# Nanobody variants against a UPF0042 nucleotide-binding protein

The target is a UPF0042 nucleotide-binding protein from Streptomycetaceae.

Target sequence: MSQPERRLCVISFGFLHAEPPIEADMIIDLRPLRDPHIDPALREMTARDQAVVDTVLRTPGIPEHITGAAFHAHRELTEGFDVTTAVGCSGGRHRAPVVAEHVAAAVREYGWPVDVIHRDLDKPVVNR

Starting nanobody, numbered sequentially along the chain: AVQLQASGGGFVQPGGSLRLSCAASGFTNQPRYMNWFRQAPGKEREFVSEINGVGGTTYYADSVKGRFTISRDNSKNTVYLQMNSLRAEDTATYYCAKVVPIQGSSTPYLTWGQGTQVTVSS

Every structure and effect described here is a computed prediction, not a measurement.

## Variant 1: K98R

In what direction, if any, is K98R predicted to move binding?

Result: No direction; it stays about level, and the starting design remains the reference. Binder Lys98, in CDR3, forms a salt bridge with target Asp25 and hydrogen bonds to the backbone of Ile22, Glu23 and Ala24. Arginine carries the same charge and keeps all but the Glu23 bond.

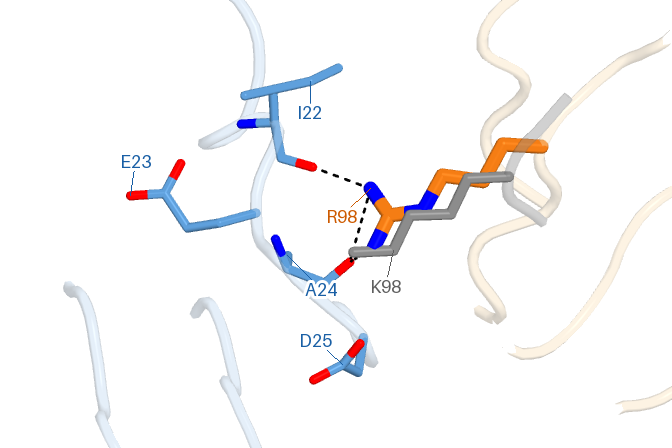
K98R, with the old side chain in gray, the new one in orange and target residues Ile22 to Asp25 in blue. Dashes in these pictures mark polar contacts in a single prediction; the text counts only contacts that most of the models share.

## Variant 2: Y109R

Is predicted binding lower or higher after Y109R?

Result: Higher, and this variant becomes the reference. In CDR3, Tyr109 hydrogen bonds to target Glu19 and rests against Pro20 and Ile27. Arginine instead bonds to the target backbone at Pro20, Pro21 and Ile22 while lying along Ile22 and Ile27. Its guanidinium group suits exposed carbonyl oxygens, which probably outweighs the contacts that binder Lys98 and Thr111 lose with target Ile22.

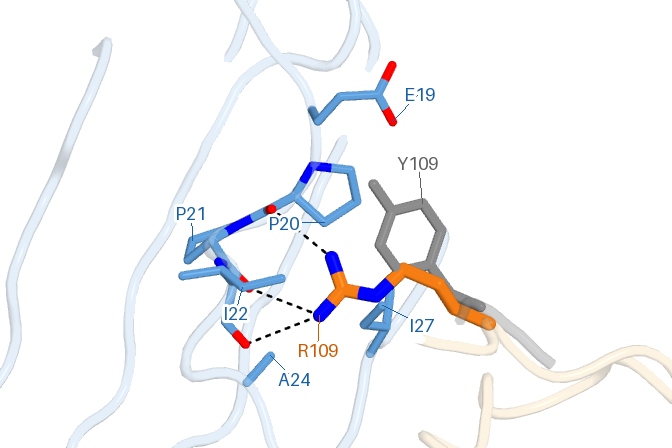
Y109R beside target Glu19, Pro20, Pro21, Ile22 and Ile27.

## Variant 3: Y33R/G53A/R109G

Is the Y33R/G53A/R109G variant predicted to be the better binder?

Result: No, predicted far worse, and the reference stands. Glycine at binder position 109 gives up the arginine's hold on target Pro20 to Ile22 and Ile27. Binder position 33 has no lasting contact either way, and position 53 loses only a faint one with target Phe81. Binder Asn29 also loses its bonds to target Asp25 and Thr84. R109G is the likeliest cause, but it is not tested alone.

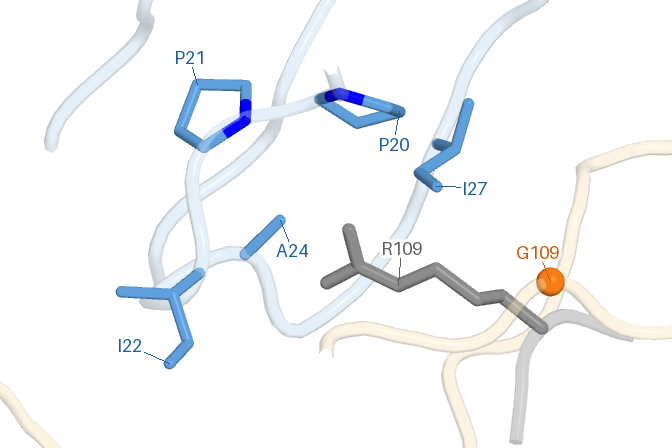
R109G beside target Pro20, Pro21, Ile22 and Ile27.

## Variant 4: S106P

Which way, if any, would S106P shift modelled binding?

Result: Neither way to any clear extent, so Ser106 stays. This CDR3 position makes no persistent contact with the target as serine or proline, and the loop seems to tolerate the stiffer residue.

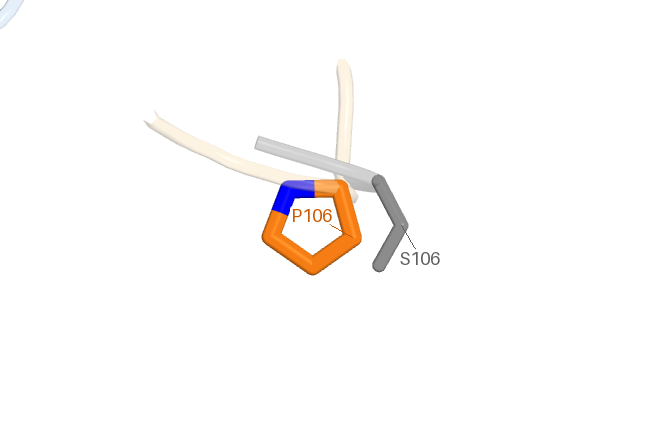
S106P, with no target residue near enough to draw.

## Variant 5: V99A

Is binding expected to be lower or higher after V99A?

Result: Neither; essentially the same, and the reference keeps Val99. Although the position lies between CDR3 residues that meet the target, neither valine nor the smaller alanine engages it steadily.

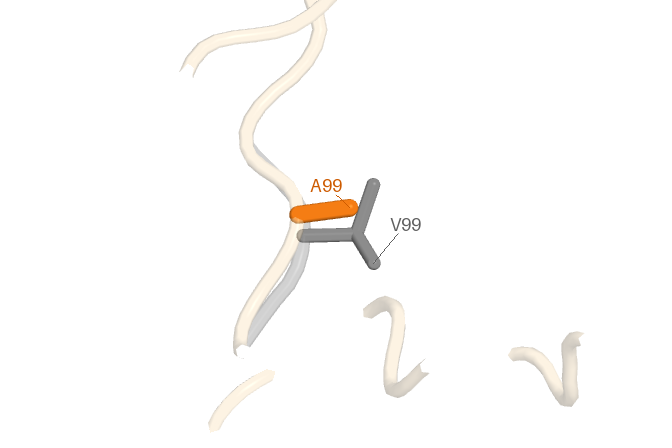
V99A, with no target residue close enough to appear.

## Variant 6: T28S/Q103R/R109G

Does T28S/Q103R/R109G give the better predicted binder?

Result: No, a far worse one, and none of the edits is kept. The variant cannot be placed reliably on the target, so its contacts are unknown. In the reference, binder Thr28 only grazes target Glu23, whereas CDR3 Gln103 nestles among target Met26, Ile28, His65 and Gly68. Arginine may fit poorly there, but R109G also removes the side chain that holds the target's Pro20 to Ile22 loop, and the effects cannot be separated.

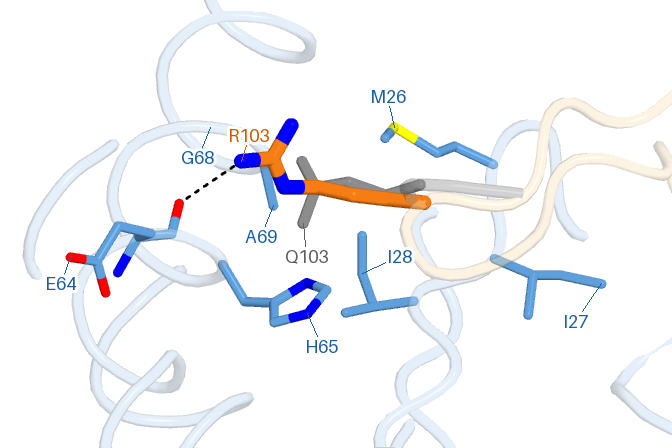
Q103R with target Met26 to Ile28, His65, Gly68 and Ala69.

## Variant 7: P101L

In what direction, if any, would P101L move predicted binding?

Result: Downward, so Pro101 is retained. This CDR3 proline leans on target Met26 and makes a main-chain hydrogen bond with Ile27. Leucine keeps both and adds a main-chain bond to target Asp25, but binder Asn29, Val54 and Gln103 lose contacts with target Thr84, Phe81 and Met26, respectively. Proline's ring may hold the loop in a shape that suits the wider interface.

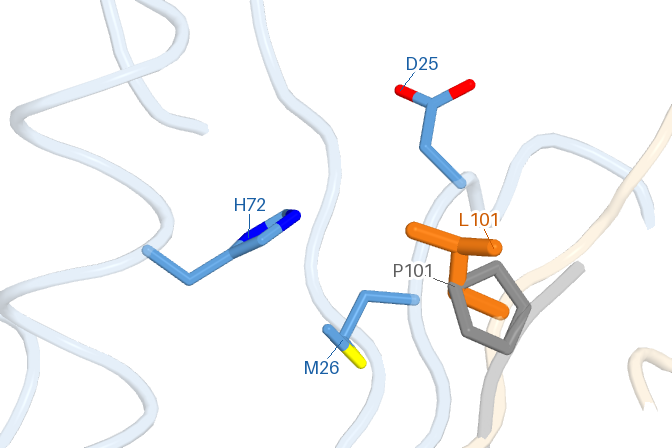
P101L near target Asp25, Met26 and His72.

## Variant 8: K98R

With Arg109 now in the binder, is computed binding lower or higher after K98R?

Result: Neither; about the same, and Lys98 stays. Both side chains pair with target Asp25 and bond to the Ala24 backbone. Arginine also reaches the backbone of target Ile22, but the added hydrogen bond brings no evident advantage.

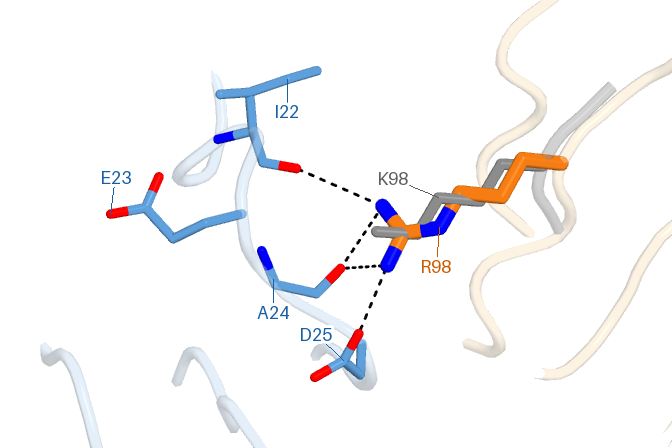
K98R next to target Ile22, Glu23, Ala24 and Asp25.

## Variant 9: R109T

Is the R109T variant predicted to bind better than the reference?

Result: No, predicted worse, so Arg109 remains. Threonine still touches target Ile27, but the hydrogen bonds to the backbone of Pro20 to Ile22 disappear. It is presumably too short to reach that loop. Together with the tyrosine comparison, this suggests that the position needs both length and hydrogen bond donors.

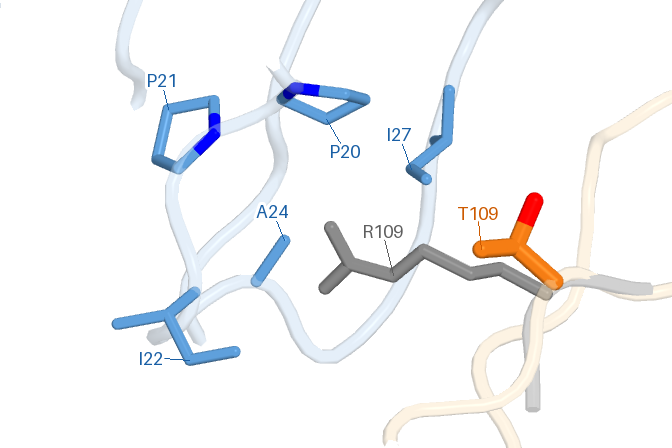
R109T beside target Pro20, Pro21, Ile22 and Ile27.

## Variant 10: Q103F

Which way, if any, is Q103F expected to move binding?

Result: It stays roughly put, and the reference keeps Gln103. Phenylalanine gives up glutamine's hydrogen bonds to His65 and Ala69 in the target helix. It preserves the main-chain bond with target Ile27 and still sits against Ile28 and His65, so contact from the ring may make up for the lost polar bonds.

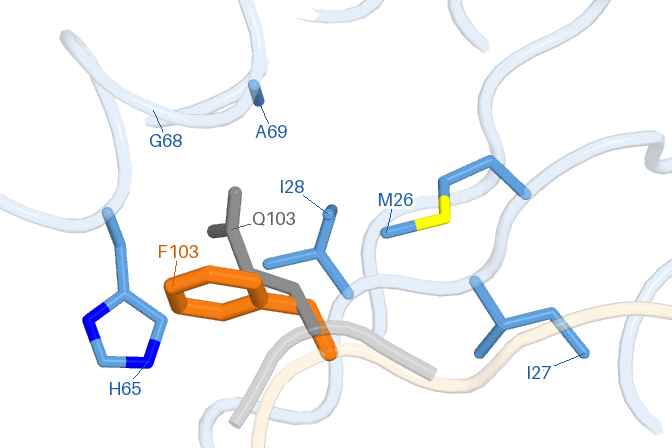
Q103F among target Ile27, Ile28, His65, Gly68 and Ala69.

## Variant 11: I102L

Is modelled binding lower or higher after I102L?

Result: Lower, and the edit is dropped. Either side chain at this CDR3 position meets target Ile27, but with leucine, neighbouring binder Gln103 loses its contact with target Met26 and its bond to the His65 backbone. Isoleucine branches close to the main chain and favors an extended shape, which may keep this segment aligned with the target strand.

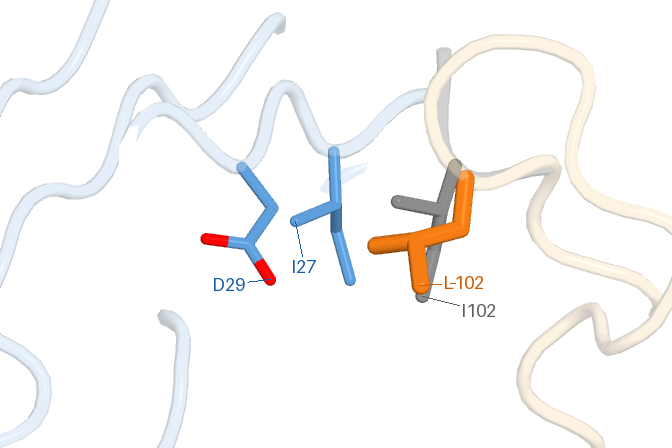
I102L next to target Ile27 and Asp29.

## Variant 12: N29K/G53I/Q103F

Is N29K/G53I/Q103F predicted to make the better binder?

Result: No, predicted worse, and the reference is unchanged. In CDR1, Lys29 trades asparagine's hydrogen bonds to target Asp25 and Thr84 for a salt bridge with Asp25. In CDR2, Ile53 settles against target Phe81. Binder Phe103 again lacks the bonds to the helix, and Arg109 lets go of the target backbone at Pro21 and Ile22. Since Q103F alone is neutral, the cost probably comes from the other edits or the combination.

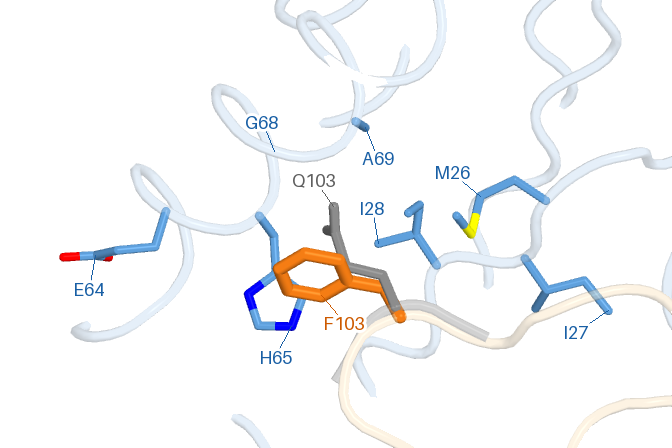
Q103F with target Met26 to Ile28, Glu64, His65 and Gly68.

## Variant 13: P101S

In what direction, if any, does P101S move computed binding?

Result: Downward, and Pro101 stays. Like leucine, serine touches target Met26 and bonds through its main chain to Asp25 and Ile27. The binder gains contacts with target Glu23, but its Arg32, Gln103 and Arg109 loosen their hold on target Glu76, Met26 and Pro20, respectively. A large nonpolar and a small polar replacement both fall short, which points to proline's rigidity as the useful property.

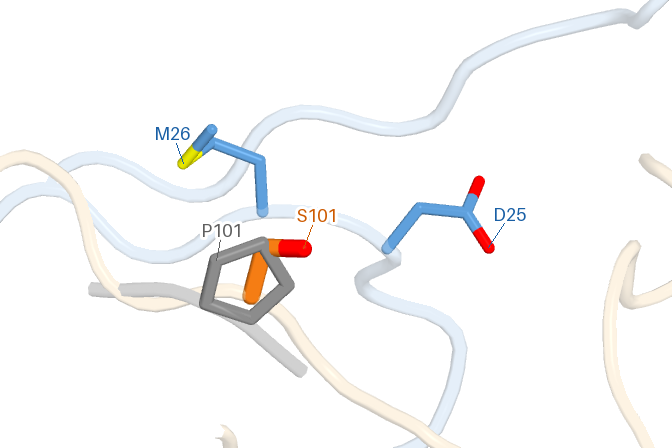
P101S beside target Asp25 and Met26.

## Variant 14: R32Y

Is predicted binding lower or higher after R32Y?

Result: Higher, making this the new reference. In CDR1, Arg32 forms salt bridges with target Glu76 and Glu79 and touches Phe81. Tyrosine lies against these same residues and hydrogen bonds to Glu79, while binder framework Arg72 gains contact with target Phe81. The ring's fit at the end of the target helix may more than repay the lost charge pairing.

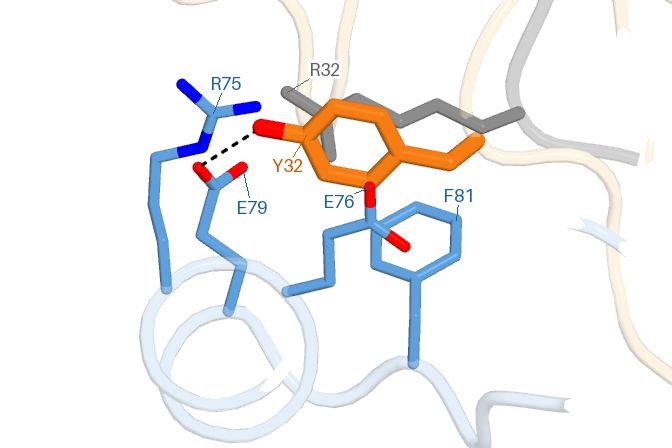
R32Y near target Arg75, Glu76, Glu79 and Phe81.

## Variant 15: I102L

With Tyr32 in the binder, is the I102L variant predicted to be better?

Result: No, predicted far worse, so Ile102 is kept. Isoleucine rests on target Ile27, whereas the leucine variant has no dependable modelled placement from which to read contacts. The edit now costs something in two backgrounds, suggesting that side-chain shape matters here beyond hydrophobicity.

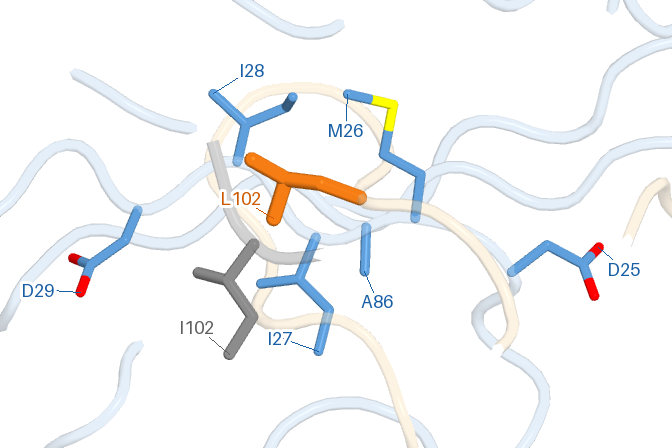
I102L laid onto the earlier design's pose, with target Asp25 to Asp29 and Ala86.

## Variant 16: P31I/Q103N/G104R

Which way, if any, would P31I/Q103N/G104R move predicted binding?

Result: Sharply downward, and the reference holds. The variant's position on the target is too uncertain to assign contacts. Beforehand, binder Pro31 skims target Phe81, binder Gln103 spans the target strand and His65, and binder Gly104 brushes target Asp29, Pro32 and His65. Asparagine may be too short for that span, or arginine too bulky in place of glycine, but no single edit can be blamed.

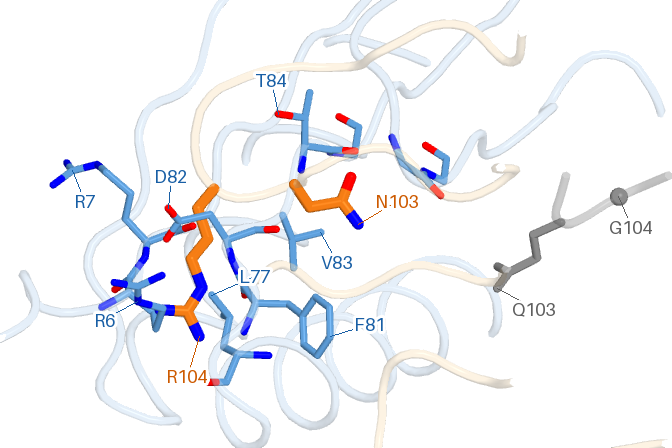
Q103N/G104R laid onto the earlier design's pose, with target residues including Asp25, Met26 and Phe81 to Thr85.

## Variant 17: Y32R/V54T/V99A

Is binding expected to be lower or higher after Y32R/V54T/V99A?

Result: Higher, and all three edits enter the reference. The restored binder Arg32 sits differently, forming salt bridges with target Asp25 and Glu76, bonding to the Asp82 backbone and touching Phe81. Binder Lys98 meanwhile releases target Ala24 and Asp25. In CDR2, Thr54 lies against target Glu79 and Phe81, without the backbone hydrogen bond that Val54 makes to Glu79. Binder Ala99 has no stable contact.

Earlier, arginine trails tyrosine at position 32 and V99A alone is neutral, so Thr54 may help, perhaps jointly with the repositioned arginine. No variant isolates its effect.

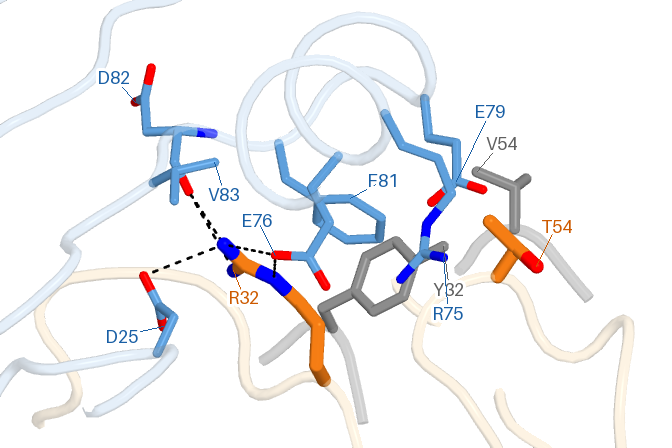
Y32R/V54T with target Asp25, Glu76, Glu79, Phe81 and Asp82.

## Variant 18: R32F

Is the R32F variant predicted to be the better binder here?

Result: No, predicted far worse, and Arg32 stays. Phenylalanine makes no sustained target contact, and binder Asn29 shifts away from its bonds to target Asp25 and Thr84. Unlike arginine and tyrosine, phenylalanine has no side-chain hydrogen bond donor, which plausibly makes it a poor match for this acidic patch.

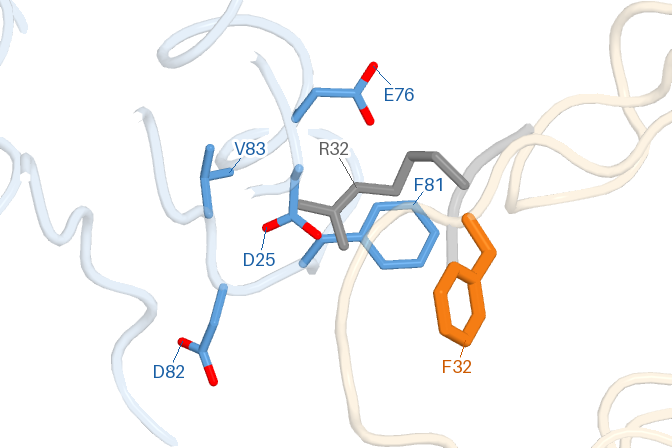
R32F with target Asp25, Glu76, Phe81, Asp82 and Val83.

## Which design ranks highest?

Variant 17 is the best overall and is predicted to bind far better than the start, with a confidently modelled interface. Its net edits are V54T/V99A/Y109R.

Final sequence: AVQLQASGGGFVQPGGSLRLSCAASGFTNQPRYMNWFRQAPGKEREFVSEINGTGGTTYYADSVKGRFTISRDNSKNTVYLQMNSLRAEDTATYYCAKAVPIQGSSTPRLTWGQGTQVTVSS

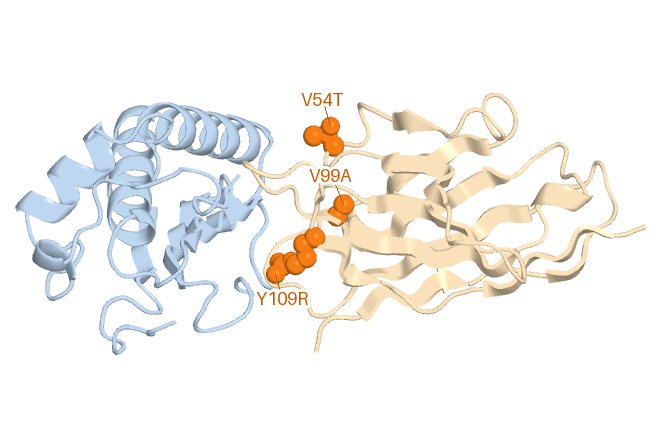
The whole final complex, with the target pale blue, the binder pale orange and side chains that differ from the start as orange spheres.

## What does this target want from a binder?

The predictions favor a CDR3 that runs along the target strand from Met26 to Asp29, with main-chain hydrogen bonds from binder positions 101 and 103 and nonpolar contact from Val100 and Ile102. They prefer rigid proline at 101 and isoleucine at 102. At 103, glutamine and phenylalanine both reach target His65 and fare comparably.

On either side, the predictions favor hydrogen bond donors. Binder Arg109 holds the target backbone from Pro20 to Ile22, and binder Asn29 links target Asp25 and Thr84. Binder position 32 faces the acidic patch around target Glu76, where tyrosine leads alongside Val54 and arginine serves in the best design, with Thr54 against target Glu79 and Phe81.

The edits predicted to be worth avoiding are leucine or serine at 101, leucine at 102, phenylalanine at 32, and tyrosine or a short side chain at 109. K98R, V99A and S106P each make little predicted difference alone.